# Side-chain edits in a minibinder against Nitrososphaerota RecA

A helical surface that mixes nonpolar side chains with serines and lysines poses a chemical problem: a binder must cover the nonpolar atoms without leaving polar groups cut off from both water and bonding partners. This site on recombinase RecA from Nitrososphaerota presented such a surface to a 71-residue minibinder.

Target sequence: MLDKNPEQVLDNTLEKIFREFSNKNPNMVLSSEPFMKSQFLNYLIESTDLSVIFLDFDLLYSGYVTSKMIPKNNKVKIYQPVKESFKRIFSDVAKEISKKQCLVIIDSFNGLNNMFDEIESGIFINAITMLLSSISKQKNSIIVVSAMARKKENEGWVLSPGGRHIIESKNAGIFYLNGDEKALFLKILNKNQGKIFKIEQK

Starting binder: MDEAGLTPEERRRVRHKVRLLRQSKPVLREILAGDPEVLAEILRGFYAVSLRILRDDAGDRVSRRWVRENL

Co-folded model of the target and the binder:
Amino acid sequence: MLDKNPEQVLDNTLEKIFREFSNKNPNMVLSSEPFMKSQFLNYLIESTDLSVIFLDFDLLYSGYVTSKMIPKNNKVKIYQPVKESFKRIFSDVAKEISKKQCLVIIDSFNGLNNMFDEIESGIFINAITMLLSSISKQKNSIIVVSAMARKKENEGWVLSPGGRHIIESKNAGIFYLNGDEKALFLKILNKNQGKIFKIEQK
Amino acid sequence: MDEAGLTPEERRRVRHKVRLLRQSKPVLREILAGDPEVLAEILRGFYAVSLRILRDDAGDRVSRRWVRENL
């Protein structure tokens, strides 16, 4: 017996995570640490052969690539939506997803939410979510939405800042990301399933 | 759809979801106004996903026909 390739252990874990993501749409990944969130998203990008569409509302991933804390990856098409461009960007993204299977990353839900007036944000967020969910079904695209969140005692998960409650849906994946310099841990939060995936760093 | 078999909580969730889905459709049309082929594809997906979302609370009380006629 030979254990020939330690890198396959890392690939196998991310492959299992992608399998979980493909069962749900969208998949929300909650974190309390901005850099750790970006590291996790980069691991997803590195582990897939899919074309990647990265909607970078927070400008964190873009900044980490520019500062060389995260390597540039040419399979990633990065959009930086603002209020004036978001309709055109989502139209272009819808066209791309309709043609082939993609990994679509929204970083972050907080940034997306902050782009709209408080009164209309729920309507626009739901419309964008439905747009992505509807078109991704045709080619089995995977949608991952990052969120900065905290657990509020006796009330569950809320966005941080802002405090908006994150409502669990049977159709959506909800995951919690934590970890340290040695490993990231992704926990499934759906209906207290409790399964945890470990991603060793390096 | 027949709401009489739903608990008060299920009825409230279904009504809230229906309201949000109805409000979202015009936004999708606005985003894709210049692209009728993509809009048509998205509307087919919209109805399919909406049916699944509503059935989470209402089960078979929600039909494909109801979704197409009411959303």

All structures and binding outcomes here were predicted by a model rather than measured. Each trial made one edit to the template, meaning the best design up to that point, and was compared with it.

## Trial 1: V27M

V27M, in binder helix 1, was predicted to diminish binding sharply. The valine had rested against target F124 and A127, whereas the methionine variant could not be placed with confidence. The longer side chain may not have fitted there.

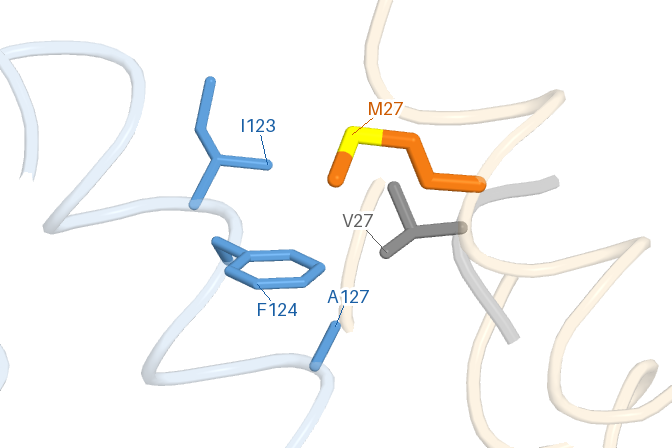
V27M beside target I123, F124 and A127, with the old side chain in gray, the new one in orange and target residues in blue. Each close-up shows one of several predicted models, with close polar atoms joined by dashes; the text goes by what most predictions agree on, which may be fewer bonds.

## Trial 2: F46L

With F46L in helix 2, computed binding went down steeply. The phenylalanine had contacted target M130 and formed a backbone hydrogen bond with target S134. No reliable pose emerged for the variant, so lost aromatic surface was only a possible cause.

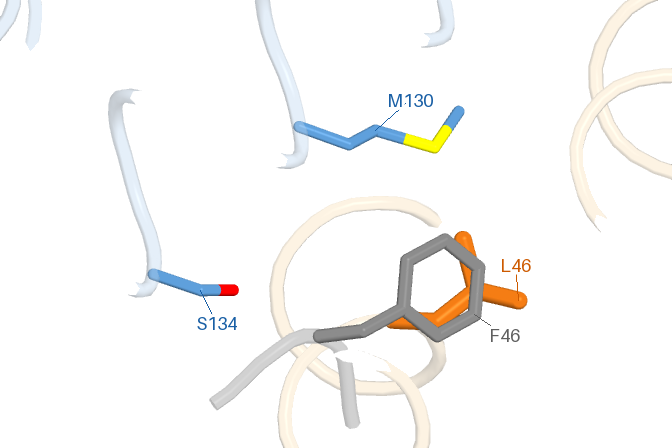
F46L with target M130 and S134.

## Trial 3: D35K

D35K, in the loop between helices 1 and 2, greatly underperformed in silico. The aspartate had formed a salt bridge with target K95, and the variant had no dependable binding mode. Reversing the charge plausibly turned attraction into repulsion.

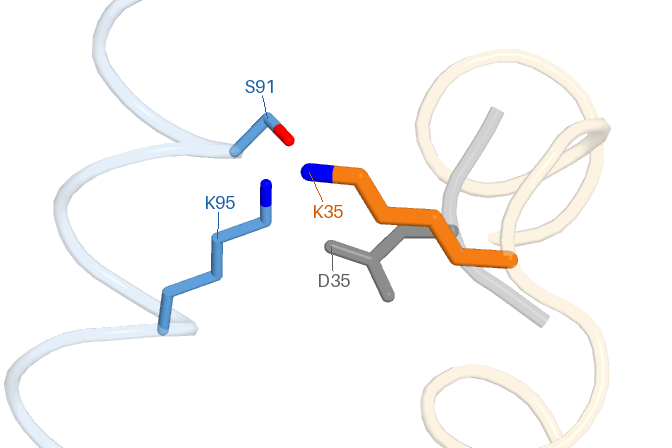
D35K overlaid on the template's pose, near target S91 and K95.

## Trial 4: L28M

L28M, in helix 1, was predicted to boost binding strongly. The leucine had touched target A127 and L131, while the methionine kept L131 and reached target M130. Its flexible, unbranched chain may have followed this nonpolar surface more closely. The edit entered the template.

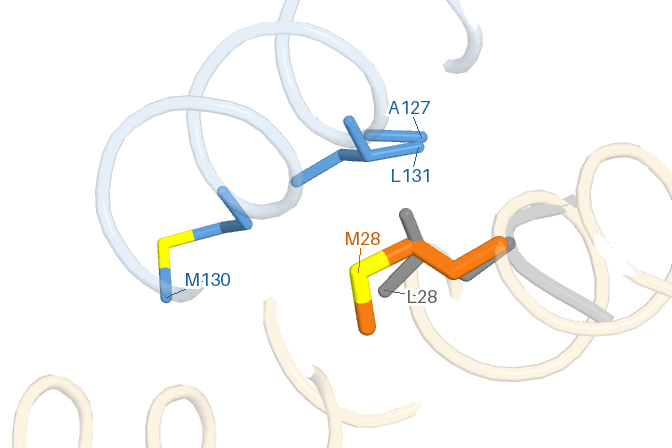
L28M with target A127, M130 and L131.

## Trial 5: S24D

Predicted binding was greatly reduced by S24D in helix 1. The serine had sat against target A127, and the variant's placement was uncertain. Burying a carboxylate beside an alanine would probably have cost hydration with little in return.

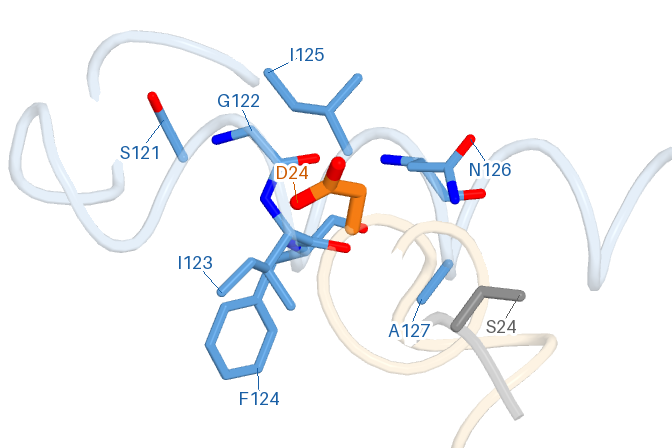
S24D superimposed on the template's pose, beside target residues S121 to A127.

## Trial 6: R52Q

With R52Q in helix 2, computed binding went up substantially. The arginine had lain near the like charge of target K137, whereas the neutral glutamine only grazed target K137 and N171, which suggested relief of repulsion. Binder K17, L20 and L21 also gained contact with target I167, although the salt bridge from binder D35 to target K95 was lost. R52Q joined L28M in the template.

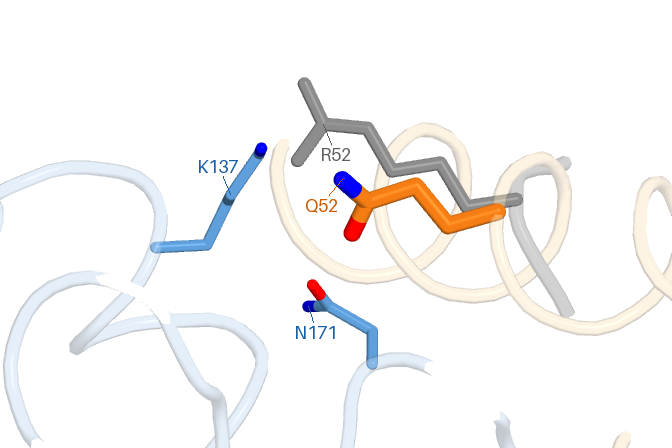
R52Q with target K137 and N171.

## Trial 7: S50I

The modelled interface deteriorated with S50I in helix 2. Isoleucine met target M130, which the serine had scarcely reached, but binder S24 lost its contact with that methionine and binder K17 left target I167. The added bulk may have shifted helix 1.

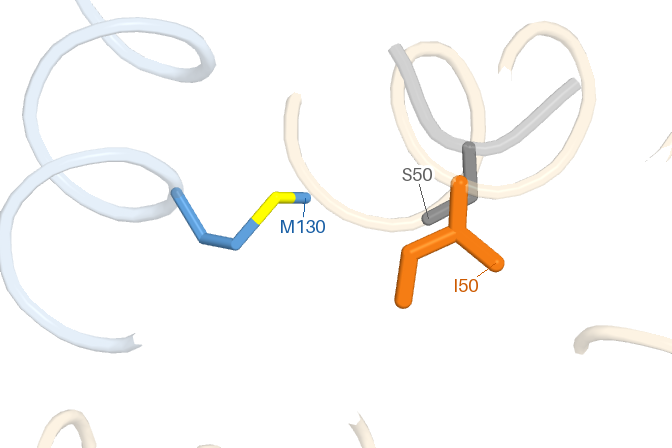
S50I beside target M130.

## Trial 8: V38Y

V38Y, in helix 2, underperformed by a wide margin in silico. Valine had contacted target A94, K95 and S98. Tyrosine gave up K95 but formed hydrogen bonds to S98 and the A94 backbone. Nearby, binder L32 and E41 lost contact with target A94 and I135, respectively, so accommodating the ring may have cost more than its hydrogen bonds returned.

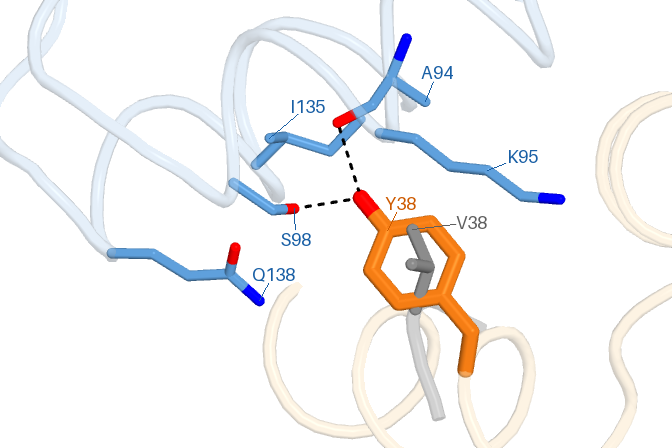
V38Y among target A94, K95, S98, I135 and Q138.

## Trial 9: L21V

Predicted binding was reduced by L21V in helix 1. Leucine had spanned target M130 and I167, while valine only brushed target N126 and I167. The shorter side chain apparently could not bridge the two nonpolar residues.

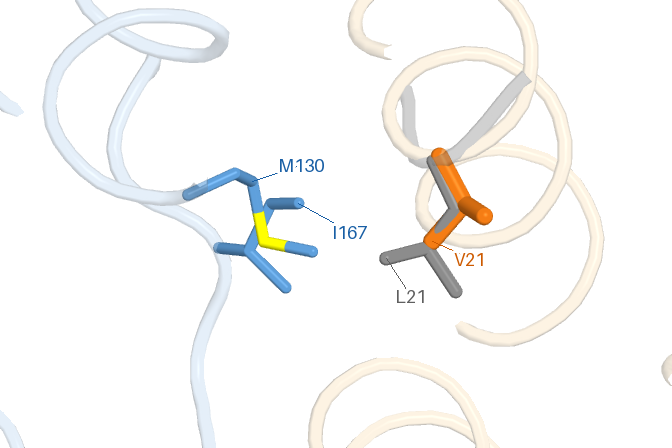
L21V with target M130 and I167.

## Trial 10: I53D

I53D, in helix 2, was predicted to diminish binding. Isoleucine had leaned on target I167, whereas aspartate made only marginal contact with target M130 and N171. Binder K17, L20 and L21 lost I167 as well, suggesting that the charge disrupted a nonpolar cluster shared by both helices.

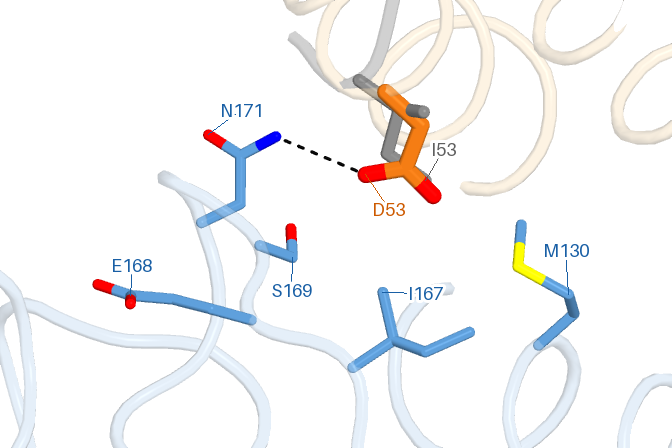
I53D near target M130, I167, S169 and N171.

## Trial 11: G45L

Computed binding went down with G45L in helix 2. Glycine had lightly touched target S134 and Q138, and leucine pressed against S134. Meanwhile binder M28 lost target M130, and binder L32 and V38 lost target A94. The new side chain may have acted as a wedge between the proteins.

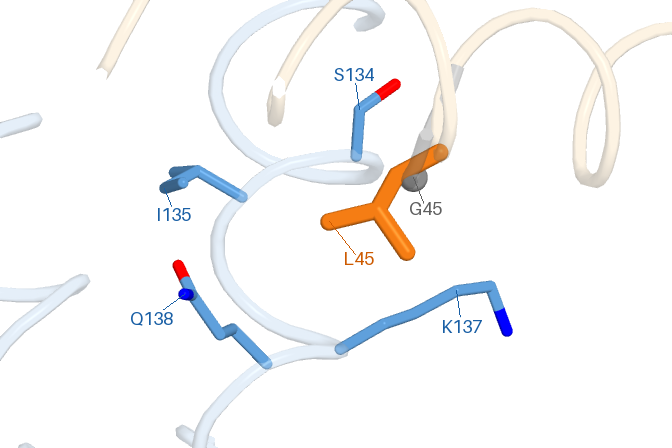
G45L with target S134, I135, K137 and Q138.

## Trial 12: L20F

With L20F in helix 1, the modelled interface deteriorated severely. Leucine had contacted target I167 and made a backbone hydrogen bond with target N126. Phenylalanine lay instead against target N126 and M130, and binder K17 and L21 also parted from I167. Both side chains are nonpolar, so shape was the likelier problem.

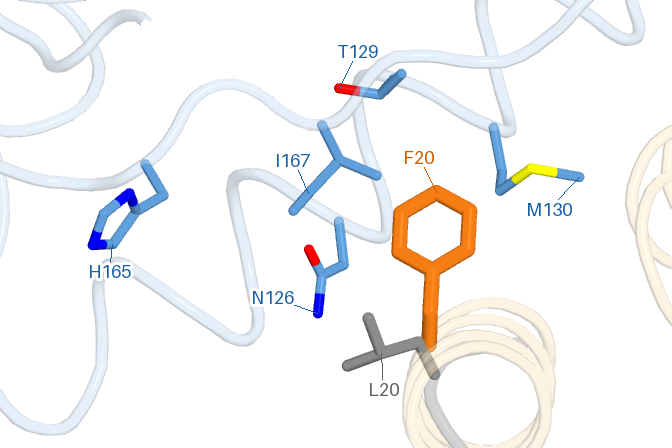
L20F among target N126, M130, H165 and I167.

## Trial 13: I42T

I42T, in helix 2, outperformed the template in silico. The contact at this position moved from target I135 to L131. Binder M28, L32 and E41 gained contacts with target A127, L131 and S98, respectively, although some helix 1 contacts were lost. The smaller, still branched threonine may have let its neighbors settle closer. I42T was carried forward with L28M+R52Q.

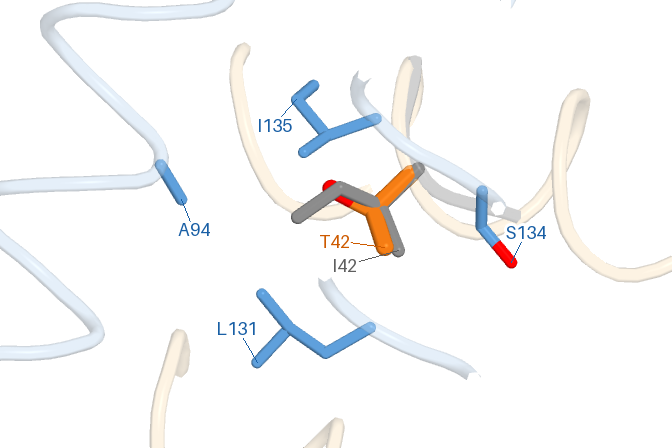
I42T with target A94, L131, S134 and I135.

## Trial 14: G45V

G45V, in helix 2, was predicted to diminish binding greatly. Glycine had just skimmed target S134 and K137, and the valine variant yielded no trustworthy pose. Together with G45L, this suggested that there was little room for a bulky side chain.

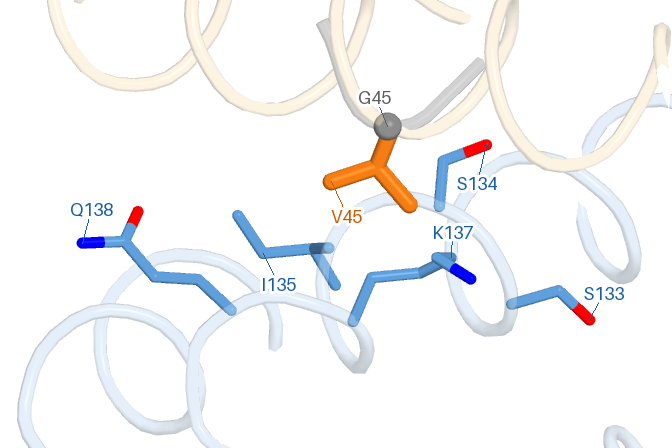
G45V laid onto the template's pose, near target S133, S134, K137 and Q138.

## Trial 15: I31Q

Predicted binding was reduced with I31Q in helix 1. Isoleucine had nestled among target K87, F90, S91 and L131. Glutamine added hydrogen bonds to S91 and the K87 backbone but lost F90. The polar bonds apparently did not make up for nonpolar packing against the ring.

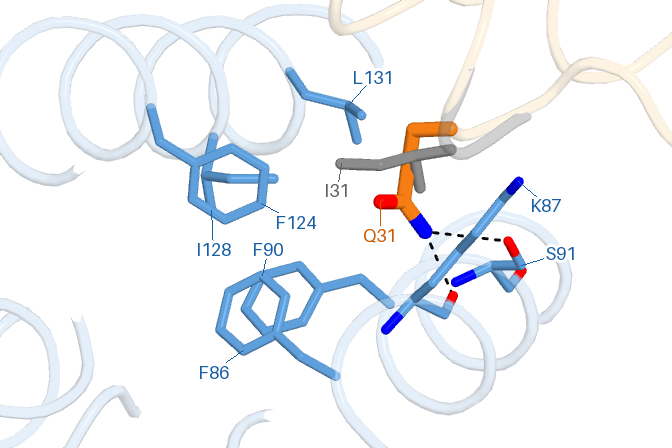
I31Q among target K87, F90, S91 and L131.

## Trial 16: F46L

F46L, now made on the L28M+I42T+R52Q template, underperformed in silico. Leucine kept both the contact with target M130 and the backbone hydrogen bond with target S134, so its own contacts did not explain the result. Binder L20 and L21 lost target I167, hinting that the ring helped to position the binder as a whole.

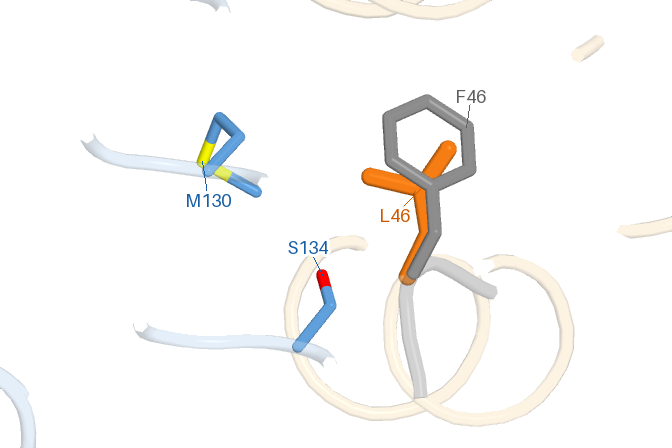
F46L beside target M130 and S134.

## Trial 17: D56Y

Computed binding went down sharply with D56Y in helix 2. Aspartate had touched target K170 and formed a hydrogen bond to its backbone, while the variant could not be positioned reliably. A large neutral ring probably suited this lysine-bearing loop less well than a small carboxylate.

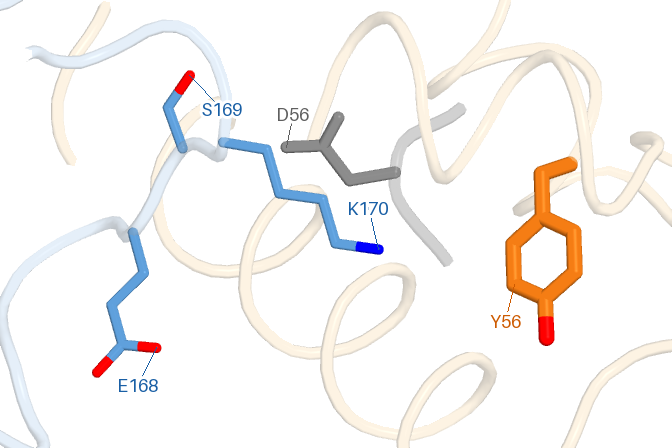
D56Y overlaid on the template's pose, near target E168, S169 and K170.

## L28M+I42T+R52Q

The best design overall carried L28M+I42T+R52Q. Its predicted binding was greatly improved over the start, and its interface was modelled with confidence.

Sequence: MDEAGLTPEERRRVRHKVRLLRQSKPVMREILAGDPEVLAETLRGFYAVSLQILRDDAGDRVSRRWVRENL

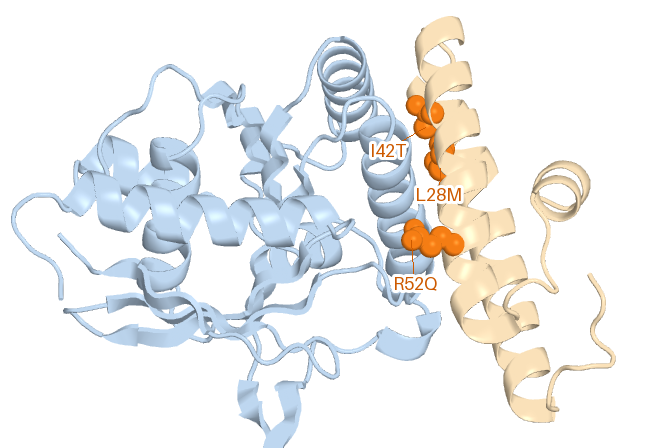
The final complex, with the target in pale blue, the binder in pale orange and the side chains changed by L28M+I42T+R52Q as orange spheres.

## What the target wants from a binder

The predictions favored well-fitted nonpolar side chains over target F90, F124, A127, M130, L131 and I167. On the binder, this meant leucines at 20 and 21, a compact valine at 27, a flexible methionine at 28, isoleucines at 31 and 53, and an aromatic ring at 46. Smaller residues were preferred alongside them: serines at 24 and 50, valine at 38, threonine at 42 and glycine at 45.

Near the target's lysines, the predictions favored neutral glutamine at binder position 52 and aspartates at 35 and 56, although the best design lacked the D35 salt bridge. They argued against positive charge near target K95 or K137, carboxylates at binder positions 24 and 53, a polar amide at 31, smaller side chains at 21 and 46, and extra bulk at 20, 27, 38, 45, 50 or 56. New local contacts or hydrogen bonds were often not enough to improve predicted binding when packing elsewhere was lost.